# Shaping a minibinder against a bacterial HotDog domain

A phenylalanine at the end of a β-strand marked this site, offering a binder both backbone hydrogen bonds and an aromatic ring to lean on. It belonged to the target, a bacterial HotDog ACOT-type domain-containing protein.

Target sequence: MPEPLSPKPPRLSEVHTTELVLPNDTNPLGNMLGGRVLYLIDIAGSMAAIRHAERVCVTASIERVDFLRPVRVGQALILHARPTWAGRTSVAVDVDVFSEDLATGSRSHTCSASLTFVALGPDGRPAPVPPVVPETDDERRRYEAAERRAQERRAAKGEA

Starting minibinder, 92 residues: SALLEARKARFEERIEELKNSLPPHITLDGTFEYDPEKGSVSLEAWAEDPDDEDPPPSIFFDPNGNLVVQLADGTVFEEEGANGLFDMDGDD

Predicted structure:
């Protein structure tokens, strides 16, 4: 029988990225294009999922993306991704997005996202992933929220 | 709010156009919600192949803001998606 995968805490798989917001990333008003933000969220989230699963992952769902505050040309966009929960073959990841005024260091939480990724084995089929073991109160809250979303999705899928 | 209702309708139209281009056994769903109390916009999207449990289709946004569904065999379906609809303009 295969051995159970050892749980991993979110801190082993965190991803932090920083991007400068350039004119080509913005609409004519100088506000960042939403599609560009969504792309960067997927990239950061996928890297956290891959670190956790130690396998190639694909994005299976975009569960929620909240656009909270504007992002302007010339600001830095900072993304923090970490796994929150894992099913048998899936990894839930939260991505928090901040803008920073580089001259002052002032930061604003501009976007939050929750995504689910599926890990793939060498045959291209879904493969098992380690459980997530939360270590902080924030990680436990995110774990419980991701678990509820996964349960709700299975219930809705089973009823269809 | 008239602007946001129009954005919602256009996103849902693009989801429907993408559904129409997919093989009929692939499930695609997507919603656009506006929260007027928070002044925020929320997005959900997912795709599924109920006839082939493994591997699942993938759904994501590409660098140009297109909504993409990629099947296990590498076939790609895409629709012009997020730019102009979800820009980081702020609405508070």
């Amino acid at each position: 029988m295969p051995e159970p995968l050892s749980p991993k805490p979110p801190r082993l798989s965190e991803v932090h990225t920083t991007e400068l917001v350039l004119p080509n990333d913005t609409n004519p008003l100088g506000n960042m294009l939403g599609g560009r933000v969504l792309y960067l969220i997927d990239i950061a989230g996928s890297m956290a999922a891959i670190r956790h699963a130690e396998r190639v992952c694909v994005t299976a769902s975009i569960e929620r993306v909240d656009f909270l505050r504007p992002v302007r040309v010339g600001q830095a966009l900072i993304l923090h991704a970490r796994p929150t929960w894992a099913g048998r073959t899936s990894v839930a990841v939260d991505v928090d997005v901040f803008s920073e005024d580089l001259a002052t260091g002032s930061r604003s939480h501009t976007c939050s996202a929750s995504l689910t990724f599926v890990a793939l084995g060498p045959d291209g089929r879904p493969a098992p992933v380690p459980p997530v073991v939360p270590e902080t109160d924030d990680e436990r809250r995110r774990y419980e929220a991701a678990e509820r979303r996964a349960q709700e999705r299975r219930a809705a899928k089973g009823e269809a | 709010s008239a602007l946001l209702e129009a954005r919602k309708a256009r996103f849902e139209e693009r989801i429907e156009e993408l559904k129409n281009s997919l093989p009929p056994h692939i499930t695609l769903d997507g919603t656009f919600e506006y929260d007027p109390e928070k002044g925020s916009v929320s997005l959900e999207a997912w795709a599924e192949d109920p006839d082939d449990e493994d591997p699942p289709p993938s759904i994501f946004f590409d660098p140009n803001g297109n909504l993409v569904v990629q099947l296990a065999d590498g076939t790609v379906f895409e629709e012009e998606g997020a730019n102009g609809l979800f820009d980081m303009d702020g609405d508070d």

That phenylalanine was Phe67. The binder's second and third strands paired with the target's backbone between Thr59 and Phe67, while its C-terminal loop reached from the ring to target Asn27. All structures and shifts in binding were computed, not measured. Each mutant carried one change and was compared with the current lead, the best design up to that point.

## The strand pairing and its flanking loops

The change p.Glu48Gln neutralized a binder loop residue that formed a salt bridge with target Lys157. According to the prediction, the mutant bound about as well as the starting design, which remained the lead. Gln48 found no lasting partner, suggesting that the bridge had contributed little.

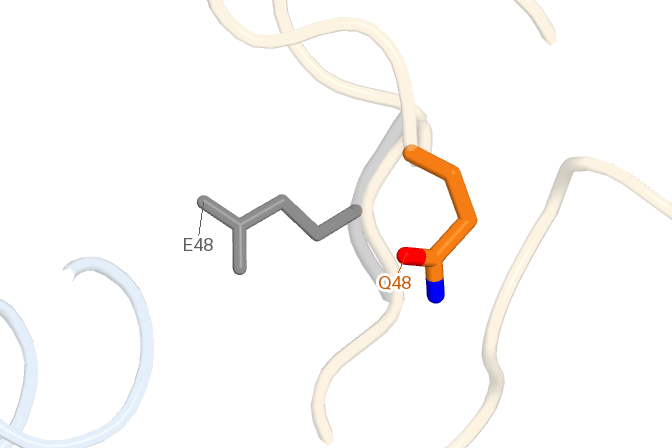
The p.Glu48Gln site, with the old binder overlaid on the new pose, the old side chain gray and the new one orange; target residues, blue in close-ups, were too distant to draw. Only one of the repeated predictions is pictured each time, with dashes for its possible hydrogen bonds; a bond that most other predictions lack is treated as absent in the text.

In the binder's third strand, p.Ser58Thr added a methyl group to a serine resting against target Val58. Taken on its own, the change was predicted to disfavor binding, and it was dropped. Threonine touched both Val58 and Thr59 of the target, but its branch may have fitted awkwardly so near the paired backbones.

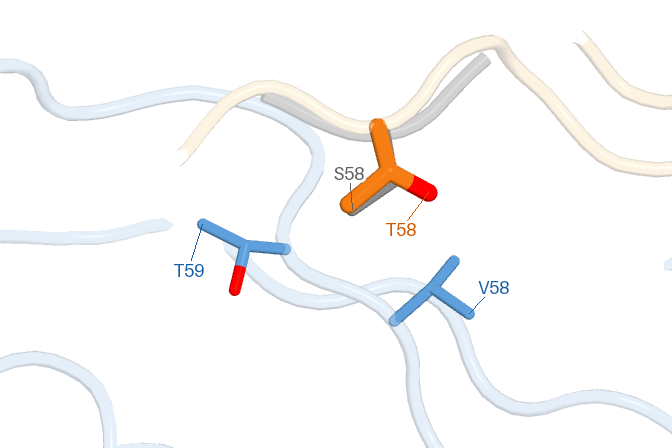
The p.Ser58Thr change beside target Val58 and Thr59.

Next, p.Pro63Glu replaced a binder loop proline that lay against target Tyr39. The modelled interaction was favored, and this mutant became the current lead. Glutamate kept the tyrosine contact. Its charge may have suited nearby target Arg36, although no salt bridge appeared.

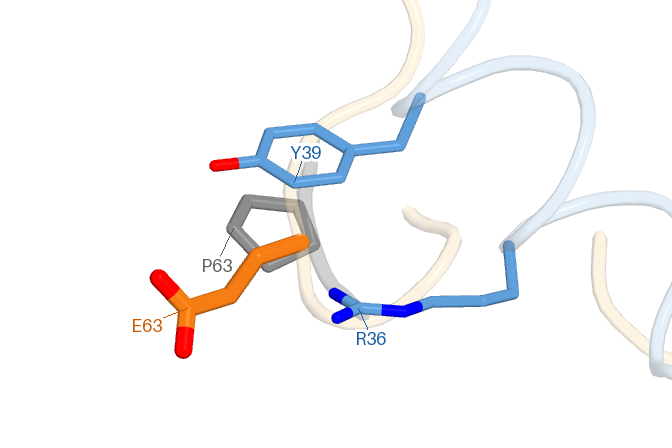
The p.Pro63Glu change with target Arg36 and Tyr39.

In the binder's second strand, p.Ala45Phe enlarged an alanine that had no stable target contact in the current lead. With this change, the binder was predicted to bind far less tightly, so alanine stayed. Phe45 contacted target Ile62 and formed a backbone hydrogen bond with it, while binder Asp87 lost touch with target Leu33. Accommodating the ring may have shifted the wider interface.

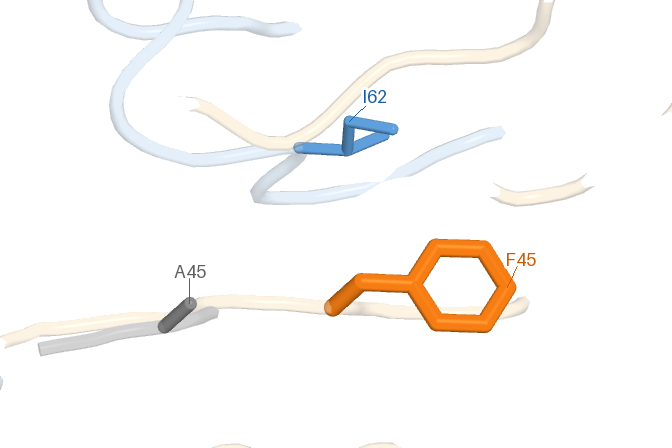
The p.Ala45Phe change near target Ile62, with the old binder overlaid on the new pose.

The change p.Asp62Thr removed a charge from the binder's third strand, where aspartate grazed target Gly35 and Tyr39. Computed affinity decreased, and the lead stood. Threonine only brushed Tyr39, and such faint contacts did not explain the loss.

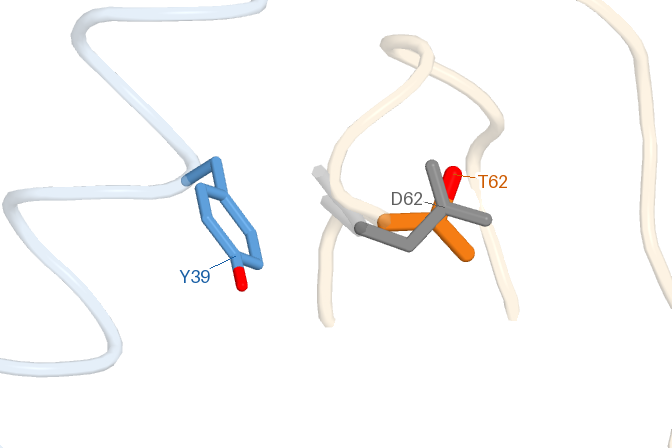
The p.Asp62Thr change next to target Tyr39.

With p.Ser58Asn, an amide replaced the binder's small hydroxyl beside target Val58. Once asparagine was in place, the binder was expected to bind more loosely, and serine was retained. Asn58 kept the Val58 contact and hydrogen-bonded to the backbone of target Thr59, while binder Ile59 gained contact with target Ala60. Since threonine had also fared worse, this position probably had little room for anything larger than serine.

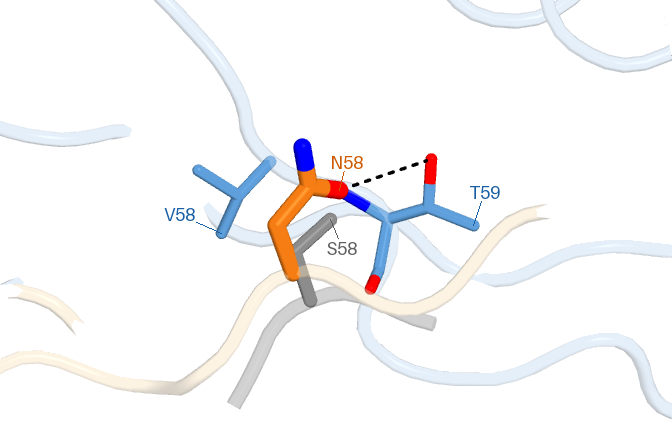
The p.Ser58Asn change with target Val58 and Thr59.

## The loops around the target's helix and asparagines

The change p.Asp89Trp replaced a binder aspartate that hydrogen-bonded to target Asn27 and Asn31 and touched Leu29. The prediction had this mutant binding worse than the current lead, and it was set aside. Tryptophan lay instead along target Phe67, Leu68, Arg69 and Pro70. That broader packing apparently could not repay the lost hydrogen bonds.

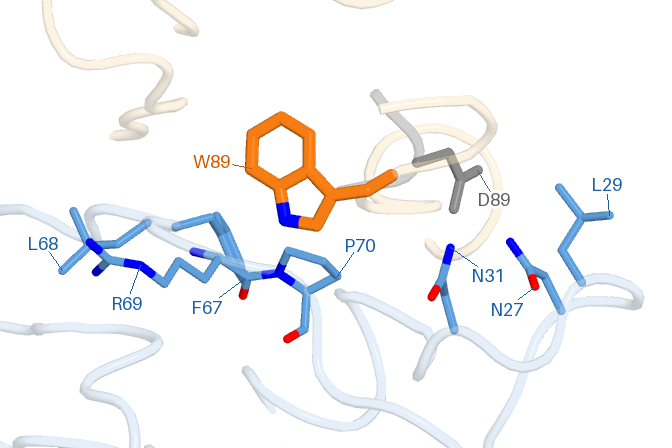
The p.Asp89Trp change among target Asn27, Leu29, Asn31 and Phe67 through Pro70.

The change p.Glu63Phe put a ring where the binder's glutamate met target Tyr39. By itself, it disfavored modelled binding, so glutamate stayed. Phenylalanine contacted target Arg36 and Tyr39, and its backbone hydrogen-bonded to Arg36. Glutamate had now outranked two uncharged residues, consistent with a preference for negative charge near that arginine.

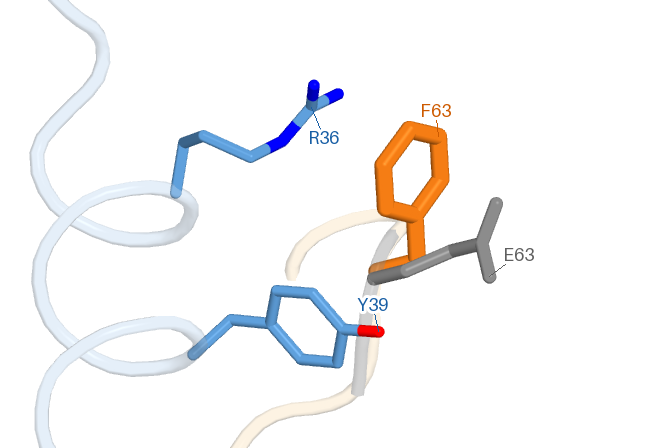
The p.Glu63Phe change beside target Arg36 and Tyr39.

The change p.Asp87Leu swapped a binder aspartate for a nonpolar residue of similar shape. The aspartate had touched target Leu33 and hydrogen-bonded to Asn27 and the Gly34 backbone. The predicted interaction was disfavored, and the change was discarded. Leucine merely skimmed Asn27, and binder Asp89 lost its bond to target Asn31, suggesting that the two aspartates worked as a network.

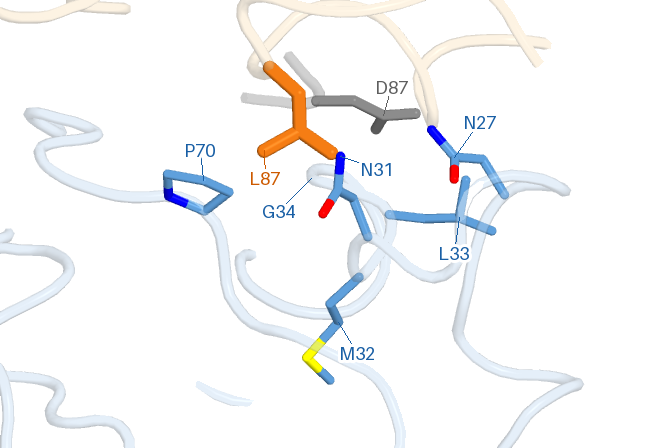
The p.Asp87Leu change with target Asn27, Asn31 through Gly34, and Pro70.

At the same position, p.Asp87Glu kept the charge facing target Asn27 and Gly34 but lengthened the side chain. With glutamate, the binder was computed to hold less tightly, and aspartate remained. Glu87 touched Asn27 without hydrogen bonding, and binder Asp89 lost its bonds to both target asparagines. The site seemed to need aspartate's precise reach, which charge alone could not replace.

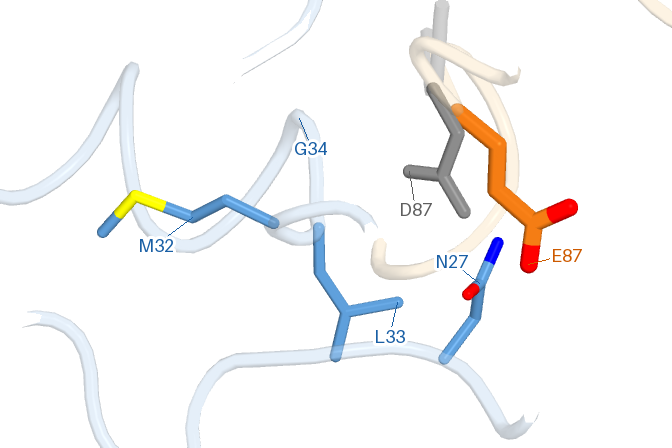
The p.Asp87Glu change with target Asn27, Met32, Leu33 and Gly34.

## The strand beside target Phe67 and the binder's first helix

In the binder's second strand, p.Gly39Ile gave a side chain to a position that scarcely reached target Phe67. Predicted affinity increased, making this mutant the current lead. Ile39 rested against Phe67 and paired with its backbone. Salt bridges also appeared from binder Lys38 to target Asp66 and from binder Glu44 to target Lys157. Isoleucine favors strand geometry much more than glycine does, so it plausibly steadied the pairing while covering the ring.

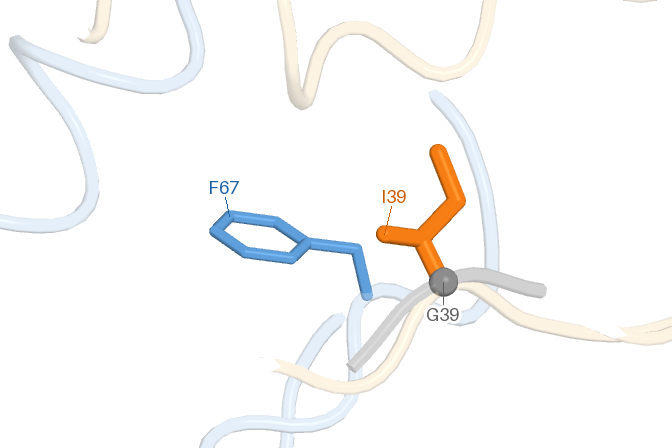
The p.Gly39Ile change beside target Phe67.

In the binder's first helix, p.Arg14Ile replaced an arginine with no persistent target contact. Once it was made, the binder was expected to bind more tightly, and this mutant took over as the current lead. Ile14 made no lasting contact either. However, binder Glu53 now engaged target Arg125, and binder Asn83 gained a backbone hydrogen bond with target Gly34, while binder Pro55 left target Pro126. The benefit was presumably indirect, perhaps arising from how the binder's fold settled.

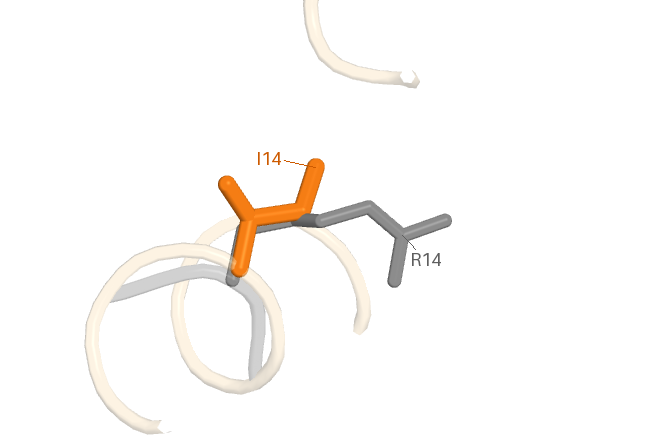
The p.Arg14Ile site, with no target residue near enough to draw.

## The target's helix tip and the paired strands

The change p.Asn83Asp charged a binder loop residue that touched target Leu33, paired its backbone with Gly34 and Gly35, and hydrogen-bonded through its side chain to the Gly35 and Arg36 backbone. According to the prediction, binding was about the same, and the lead was kept. Asp83 retained only the backbone-to-backbone bonds, which may have been this position's main contribution.

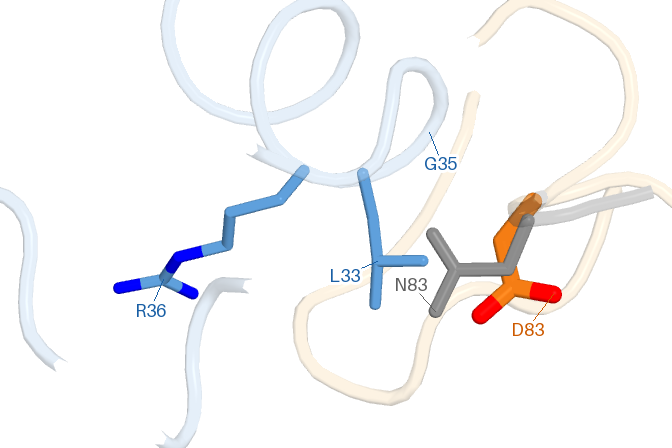
The p.Asn83Asp change with target Leu33, Gly35 and Arg36.

In the binder's second strand, p.Glu44Arg reversed the charge of a residue that touched target Ser61 and formed a salt bridge with Lys157. Taken alone, it appeared roughly neutral in the model and was not carried forward. Arginine kept the Ser61 contact, lost the bridge and sat near the like charge of target Arg153. Water may have screened these charges enough to make their sign unimportant.

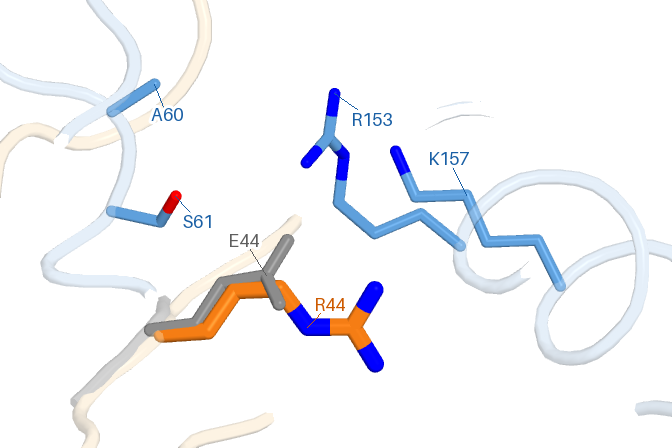
The p.Glu44Arg change with target Ala60, Ser61, Arg153 and Lys157.

In the binder's third strand, p.Ile59Trp enlarged a residue whose backbone paired with target Thr59. The computed interaction was strongly disfavored, and isoleucine stayed. Tryptophan kept that pairing and added a hydrogen bond to the backbone of target Ala60. Yet binder Ser58 lost its bond to target Thr59, and binder Phe61 came away from target Ile62, suggesting that the bulky ring displaced its neighbors.

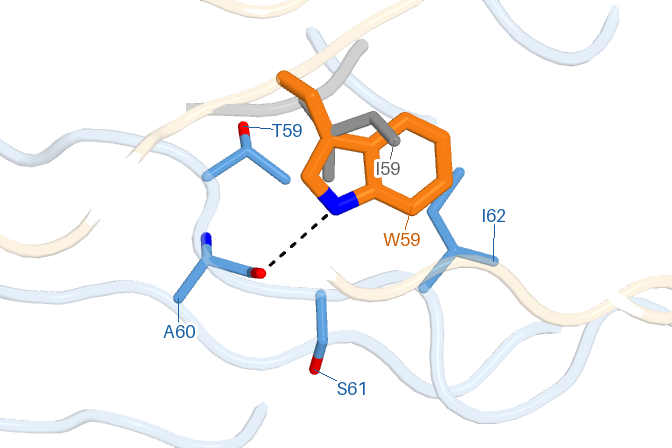
The p.Ile59Trp change along target Thr59, Ala60, Ser61 and Ile62.

In the binder's second strand, p.Ser40Thr altered a serine that hydrogen-bonded to target Arg64 and Asp66. With threonine, the binder was predicted to bind about as tightly, leaving the lead unchanged. Thr40 kept the Asp66 bond but only rested against Arg64. Added packing, including binder Val41 against target Phe67, may have offset lost polar contacts such as binder Lys38's salt bridge.

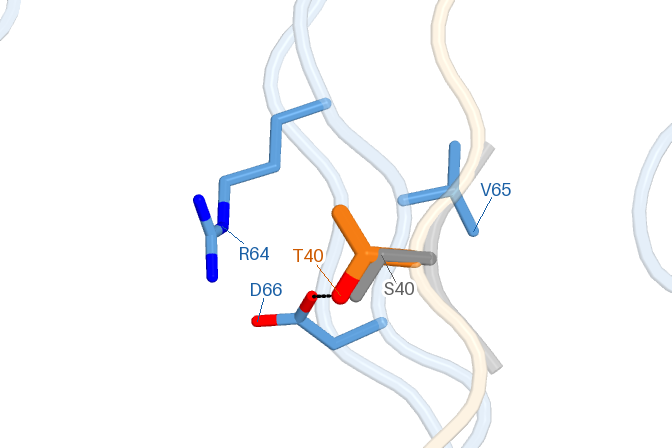
The p.Ser40Thr change with target Arg64, Val65 and Asp66.

## The whole interface

The best design combined p.Pro63Glu, p.Gly39Ile and p.Arg14Ile. Its predicted binding ranked far above that of the start, and its interface was modelled with confidence.

Final sequence: SALLEARKARFEEIIEELKNSLPPHITLDGTFEYDPEKISVSLEAWAEDPDDEDPPPSIFFDENGNLVVQLADGTVFEEEGANGLFDMDGDD

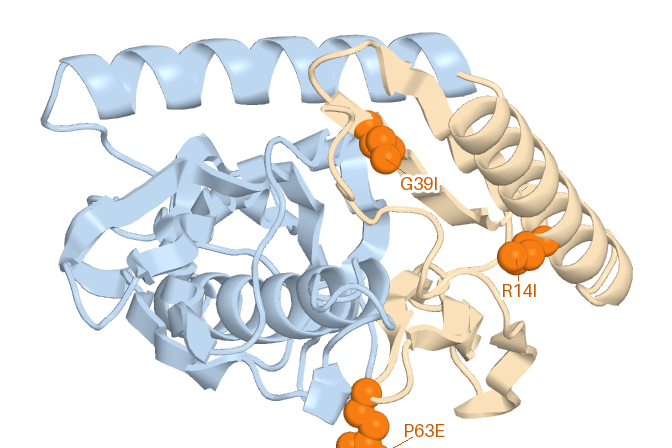
The final complex, with the target pale blue, the binder pale orange and side chains that differ from the start as orange spheres.

The predictions favored a binder that paired its strands with the target's backbone from Thr59 to Phe67 and surrounded the Phe67 ring with nonpolar side chains, here Ile39, Phe86 and Met88. They preferred short aspartates at binder positions 87 and 89 for the target's asparagine-bearing loop, glutamate at binder position 63 near target Arg36 and Tyr39, and isoleucine over arginine at binder position 14, away from the interface.

The tested changes at binder positions 40, 44, 48 and 83 mattered little. The predictions disfavored enlarging binder Ser58, exchanging binder Asp62 for threonine and, most of all, placing large aromatics at binder positions 45 and 59, even though those rings made new contacts.